Student: The target is TAC, a phage tail assembly chaperone family protein from an unclassified Alcanivorax.

Its sequence is: MDLKKLQSLGGLVSAKPELCEIEWDDRVKLPDPEGRLPMLKQLDATGKLVAVDNPNWVPTYKGEVVTFDAWVKQLSFGDVDRIRNTPVDPENPSRSIEAVMISESIRLGKEGEEQLTYEQAFQLKPSLAAAFMKAIGESVAVKK

The starting design, a 64-residue minibinder, is: MMEAMFAELEELERAGDRTGAFLLMMVMFPYLKRAIKENGSEEAKRYYDRLYRYSRRFLDENYG

The predicted pose of the binder on its target:
Amino acid sequence: MDLKKLQSLGGLVSAKPELCEIEWDDRVKLPDPEGRLPMLKQLDATGKLVAVDNPNWVPTYKGEVVTFDAWVKQLSFGDVDRIRNTPVDPENPSRSIEAVMISESIRLGKEGEEQLTYEQAFQLKPSLAAAFMKAIGESVAVKK
Amino acid sequence: MMEAMFAELEELERAGDRTGAFLLMMVMFPYLKRAIKENGSEEAKRYYDRLYRYSRRFLDENYG
């Protein structure tokens, strides 16, 4: 077994990012003005209580769902192990592991040429950081 | 042992360490994928399917 054969068998992670569609849900749910619940309890045909959708409940949101393309670089075993085992810096105990992962994996621009710095990833809206984290996880959790 | 890894995964999530759980899953996937490719193990395939289902729920609940 040599390195070329290992690469041909897919034993090494590609350095090339893959284009992914990102769904950024930046909506905030507003309270129901009448205090209605989204689910009701009803008896089914056998007399058992079941949860069903409340037809009078209308979800109200402020904000938008934004869909856009970004590139996801698959992290190697070594990248994940390093990130998982990096000690907390006592002079910077607020270090965000998720911001590190976003900075290392997400690429922006039409050709995936732009990389977020750690500080830029740290400043993301929580909803956008969550969308990026979900995309990173889905890049590893492949059904096929 | 895969059962020990799943127990740790569930404990990390139950304890609120979602980043720890996320990182553990990222190690578990390539391990199982390699075991399937090298040995064709039906046990590894069952563990992979279990991990996949866990990951989909986990991502939707914590990042969806």

What is the site like?

Tutor: It centers on a hydrophobic patch including target Val80, Met101, Ile136 and Val140, bordered by charged residues and the target's C-terminal tail. Binder helices 2 and 3 lie against it. All structures and binding outcomes here are computed, not measured.

Student: Binder Leu23, in helix 2, rests on target Ile83, Arg84 and Met101, while binder Asp49 has no steady contact. How does Leu23Lys with Asp49Val rank against the start?

Tutor: The start is predicted to bind far more strongly. The variant has no reliable placement on the target. A charge in a greasy contact is the likely problem, though the edits aren't separated.

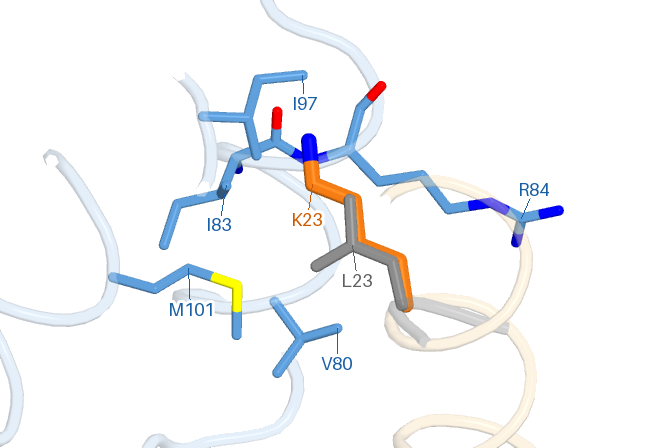
Leu23Lys is overlaid on the earlier pose, with the old side chain gray, the new one orange, and target residues including Ile83, Arg84 and Met101 blue. These views use one predicted model apiece and draw its polar contacts as dashes; some don't hold up in repeat predictions, and the text doesn't count them.

Student: Binder Glu8, in helix 1, grazes target Arg84, and binder Arg56, in helix 3, forms a salt bridge with target Glu138. Would ordering Glu8Gln with Arg56Tyr give me a better binder?

Tutor: No, a worse one is predicted. Neither new residue keeps a steady contact, and binder Asp60 loses its bridge to target Lys134. Losing those charge pairs may explain it.

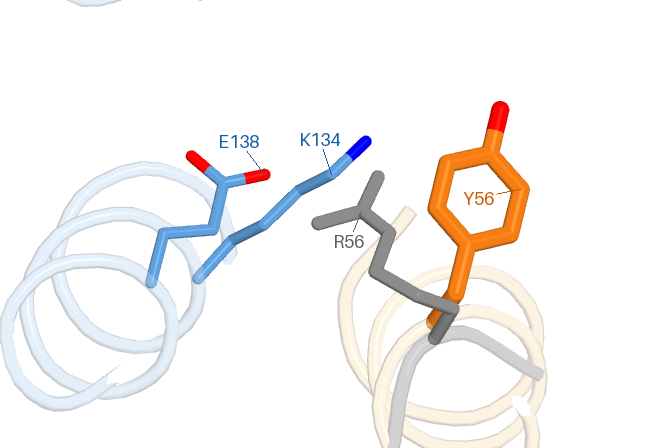
Arg56Tyr is shown with target Lys134 and Glu138.

Student: Binder Ser55, in helix 3, just brushes target Ala141. Does Ser55Lys raise binding?

Tutor: It doesn't; predicted binding falls. The lysine hydrogen-bonds to the backbone of target Gly137, but binder Thr19 and Tyr48 lose their hydrogen bonds. The longer side chain may unsettle the fit.

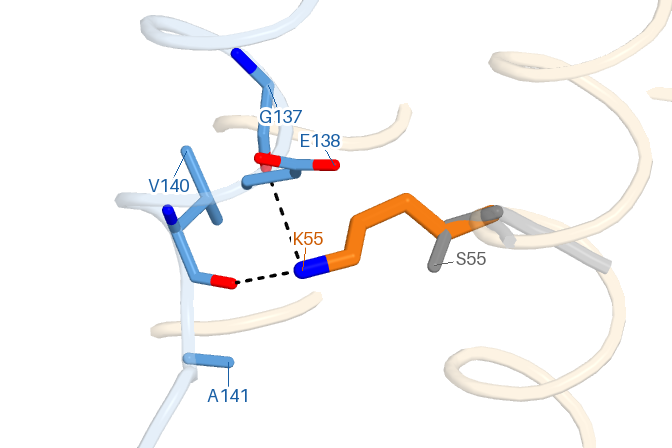
Ser55Lys is shown with target Gly137 and Ala141.

Student: Binder Tyr48, in helix 3, hydrogen-bonds to the backbone of target Val142. Assume Tyr48Phe is introduced, with Leu23Met at the hydrophobic patch. Is binding predicted to drop?

Tutor: No, it's predicted to stay level. Methionine lies against target Val80, Arg84, Ile97 and Met101, apparently standing in for leucine. Phenylalanine gives up the hydrogen bond but contacts target Lys143, while binder Lys33 now bonds to target Val142.

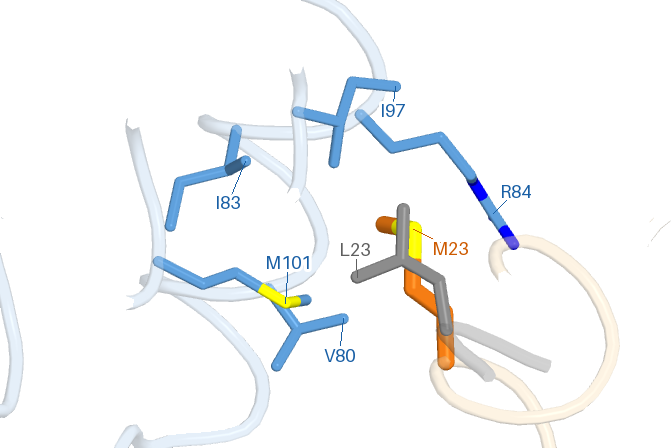
Leu23Met is shown with target Val80, Arg84, Ile97 and Met101.

Student: Binder Tyr63, ending helix 3, hydrogen-bonds to target Glu98 and nestles against target Ala130, Met133 and Lys134. Which binds more strongly, the start or Tyr63His with Leu23Gln at the patch?

Tutor: The start, by a wide predicted margin. No convincing complex emerges for the variant. Both edits make packing residues more polar, so either could be responsible.

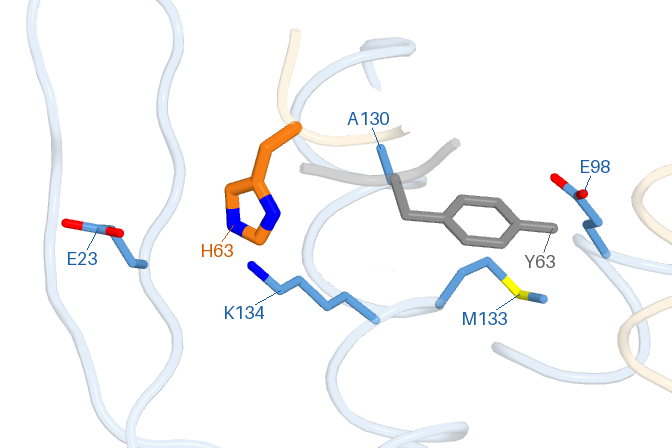
Tyr63His is overlaid on the earlier pose beside target Glu98, Ala130, Met133 and Lys134.

Student: Binder Lys45, in helix 3, makes no lasting contact. Would Lys45Ser give me a better binder?

Tutor: Yes, a better one is predicted, and it becomes the best design so far. Serine hydrogen-bonds to target Lys144. Removing a positive charge near the tail's two lysines may also ease repulsion.

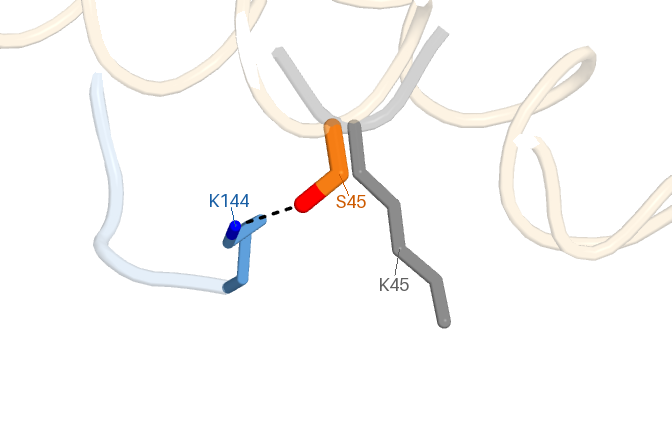
Lys45Ser is shown with target Lys144.

Student: With Lys45Ser carried forward, binder Ser55 still skims target Ala141. Does Ser55Lys raise binding here?

Tutor: It doesn't; it lowers predicted binding again. Lysine reaches target Gly137 as before, but packing is lost between binder Tyr52 and target Lys143, and between binder Arg56 and target Glu138. The new bond seems to cost existing contacts.

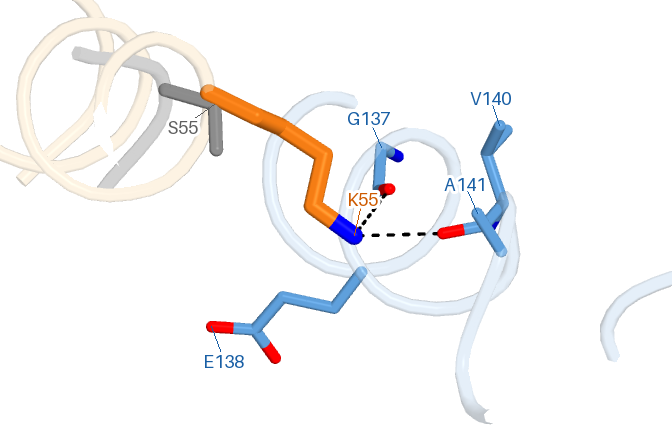
Ser55Lys is shown with target Gly137, Glu138 and Ala141.

Student: Binder Leu23 now touches target Arg84 and Met101, and binder Arg56 still pairs with target Glu138. With Leu23Ala and Arg56Lys, is binding predicted to drop?

Tutor: Yes, it's predicted to drop sharply. Lysine keeps the salt bridge, though not the packing, and alanine no longer reaches target Met101. A gap in the hydrophobic contact is plausible, but both edits may contribute.

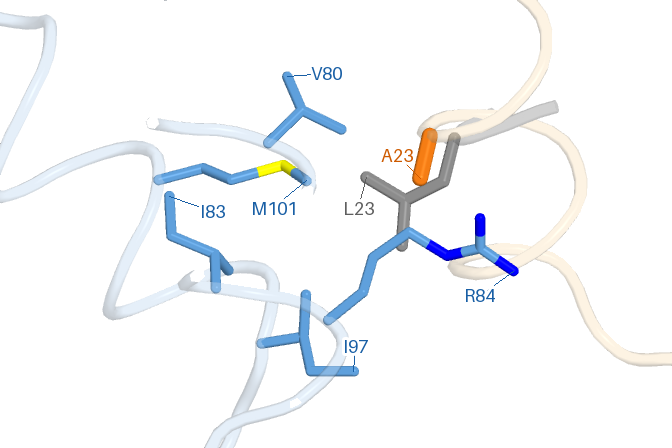
Leu23Ala is shown with target Arg84 and Met101.

Student: Binder Thr19, in helix 2, leans on target Ile97 and hydrogen-bonds to target Glu98. Rank Thr19Pro plus Ser55Lys, beside target Ala141, against the best design so far.

Tutor: The best design so far is predicted to be stronger. Proline touches both of threonine's partners without the hydrogen bond. Lysine again bonds to target Gly137, and binder Tyr52 loses part of its hold on the tail, which may account for the decline.

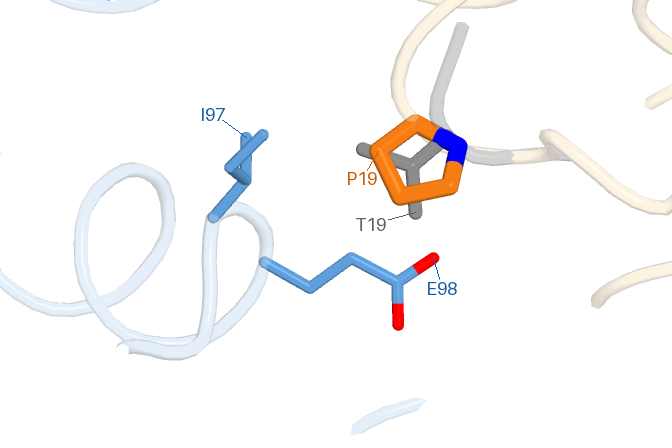
Thr19Pro is shown with target Ile97 and Glu98.

Student: Would ordering Thr19Pro alone, at that same contact, give me a better binder?

Tutor: No, an equivalent one is expected. Proline again sits against target Ile97 and Glu98. Threonine's hydrogen bond therefore looks dispensable, which points to Ser55Lys as the previous variant's liability.

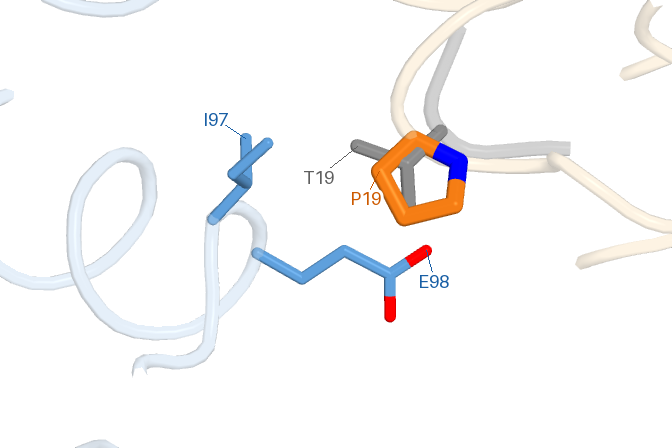
Thr19Pro is shown beside target Ile97 and Glu98.

Student: In binder helix 2, Met26 contacts target Leu75, Val80 and Val140, while binder Pro30 has no steady partner. Does Met26Ile with Pro30Gln raise binding?

Tutor: It doesn't; computed binding is flat. Isoleucine keeps target Val80 and Val140 but loses target Leu75, whose backbone now bonds to the glutamine. The loss and gain may cancel.

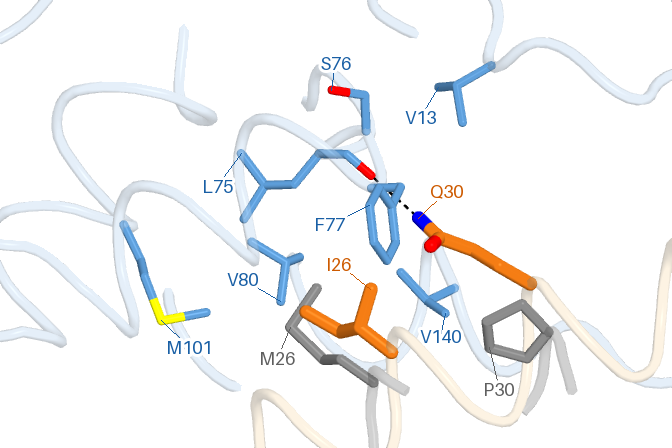
Met26Ile and Pro30Gln are shown with target Leu75, Val80 and Val140.

Student: Binder Phe22, in helix 2, presses against target Met101, Met133, Ile136 and Gly137, next to binder Leu23 on the patch. Assuming Phe22Leu with Leu23Val, is binding predicted to drop?

Tutor: Yes, a drop is predicted. Valine retains target Arg84 and Met101, but the new leucine only grazes the surface the ring covered. The smaller side chains probably fill the patch less well.

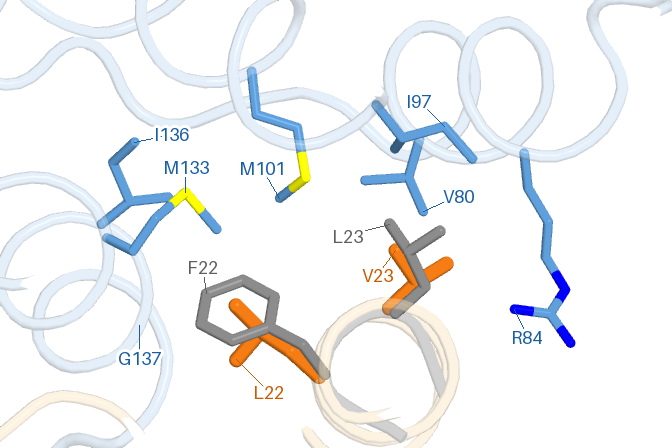
Phe22Leu and Leu23Val are shown with target Arg84, Met101, Met133 and Ile136.

Student: Neither Leu24 nor Pro30 in binder helix 2 steadily touches the target. How does Leu24Gln with Pro30Gln rank against the best design so far?

Tutor: They look equivalent in the prediction. Binder Gln24 hydrogen-bonds to target Arg84, and binder Gln30 meets target Phe77. The added contacts don't explain the unchanged result.

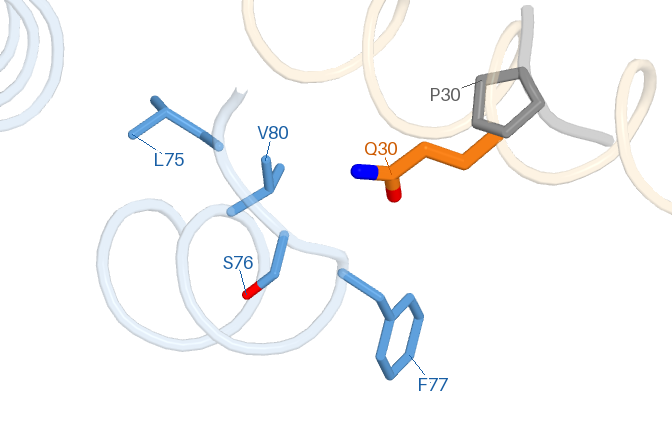
Pro30Gln is shown with target Leu75, Ser76 and Phe77.

Student: Binder Thr19 still contacts target Ile97 and Glu98, and binder Met26 contacts target Leu75, Val80 and Val140. Would Thr19Ala with Met26Tyr give me a better binder?

Tutor: Yes, by prediction, and both edits join Lys45Ser in the best design so far. Alanine keeps target Ile97. Tyrosine retains methionine's partners, adds target Met101 and Ile136, and hydrogen-bonds to the backbone of target Leu75. A ring with a polar tip plausibly suits this spot, though neither edit is tested alone.

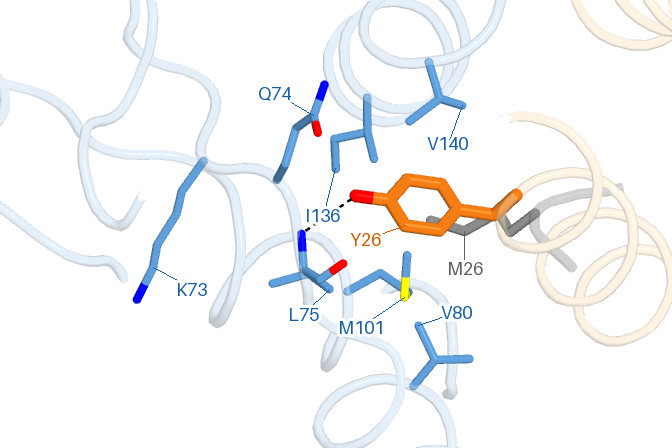
Met26Tyr is shown with target Leu75, Val80, Met101, Ile136 and Val140.

Student: In that design, binder Tyr63 still bonds to target Glu98 and lies against target Ala130, Met133 and Lys134. Does Tyr63Leu raise binding?

Tutor: It doesn't; predicted binding falls steeply, leaving no dependable bound arrangement. This single edit suggests that a hydrophobic side chain alone cannot replace tyrosine's ring and hydroxyl.

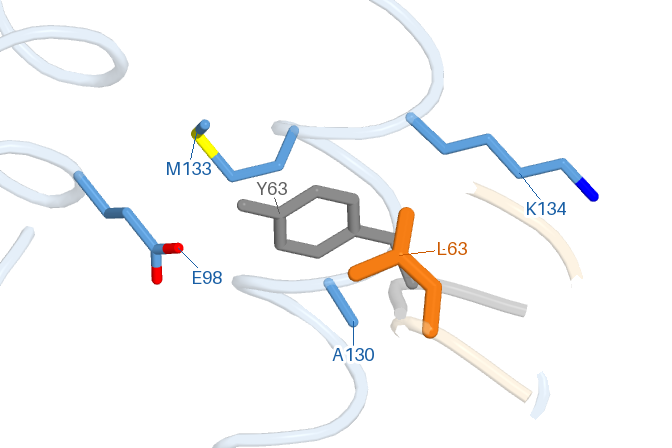
Tyr63Leu is overlaid on the earlier pose beside target Glu98, Ala130, Met133 and Lys134.

Student: Binder Tyr52, in helix 3, lines target Ala141, Val142 and Lys143. Suppose Tyr52Met is introduced, with Tyr63Val at the contact with target Glu98. Is binding predicted to drop?

Tutor: Yes, a large drop is predicted, and the binder's placement becomes uncertain. Losing binder Tyr63 could be enough, so this says little about Tyr52Met.

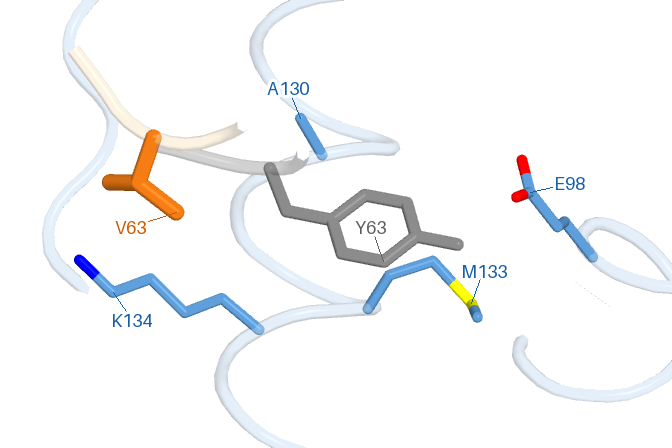
Tyr63Val is overlaid on the earlier pose beside target Glu98, Ala130, Met133 and Lys134.

Student: Binder Tyr26 covers the hydrophobic patch and bonds to target Leu75. Which is stronger, Tyr26Arg or the best design so far?

Tutor: The best design so far is predicted to be much stronger. The variant finds no trustworthy fit. Methionine, isoleucine and tyrosine are all accommodated here, so burying arginine's charge is the likely cost.

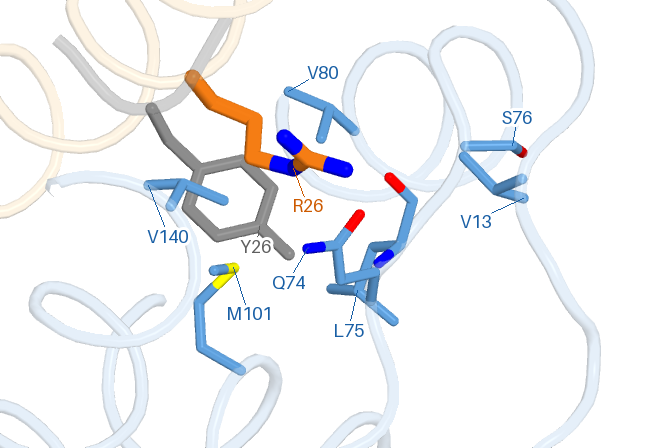
Tyr26Arg is overlaid on the earlier pose beside target Leu75, Val80, Met101 and Val140.

Student: Binder Arg18, in helix 2, forms a salt bridge with target Glu98. Would ordering Arg18Val give me a better binder?

Tutor: No, an equivalent one is predicted. Valine makes no steady contact, so the bridge seems to add little, perhaps because water competes for those charges.

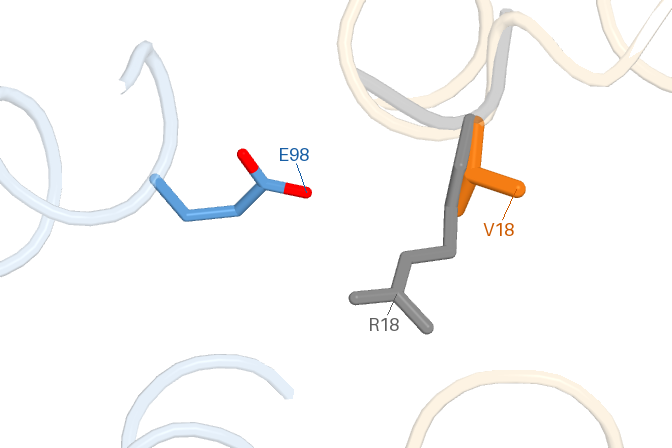
Arg18Val is shown with target Glu98.

Student: Which design is best overall?

Tutor: The one carrying Thr19Ala, Met26Tyr and Lys45Ser, which is predicted to bind far better than the start.

Its sequence is: MMEAMFAELEELERAGDRAGAFLLMYVMFPYLKRAIKENGSEEASRYYDRLYRYSRRFLDENYG

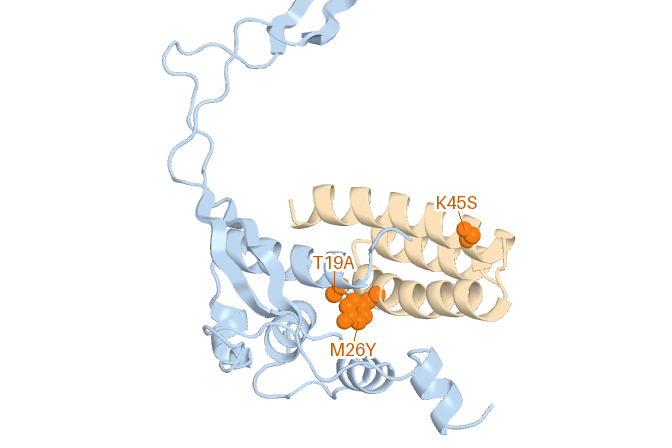
The final complex is shown with the target pale blue, the binder pale orange, and the side chains changed by Thr19Ala, Met26Tyr and Lys45Ser as orange spheres.

Student: What does this target want from a binder?

Tutor: On binder helix 2, the predictions favor large, uncharged side chains over the hydrophobic patch: phenylalanine at 22, leucine or methionine at 23, and tyrosine at 26, which adds a backbone hydrogen bond to its packing. Much of that evidence comes from paired edits.

On binder helix 3, they favor tyrosine at 63 and serine over lysine at 45 and 55. Binder Arg56 and Asp60, paired with target Glu138 and Lys134 respectively, look worth keeping, as does binder Tyr52 along the tail, though none is tested alone. Binder positions 18, 19, 24, 30 and 48 appear more forgiving.

The predictions argue against putting charge into the patch, shrinking the residues that fill it, or replacing binder Tyr63. They also give little reason to chase an extra hydrogen bond if it disturbs contacts already in place.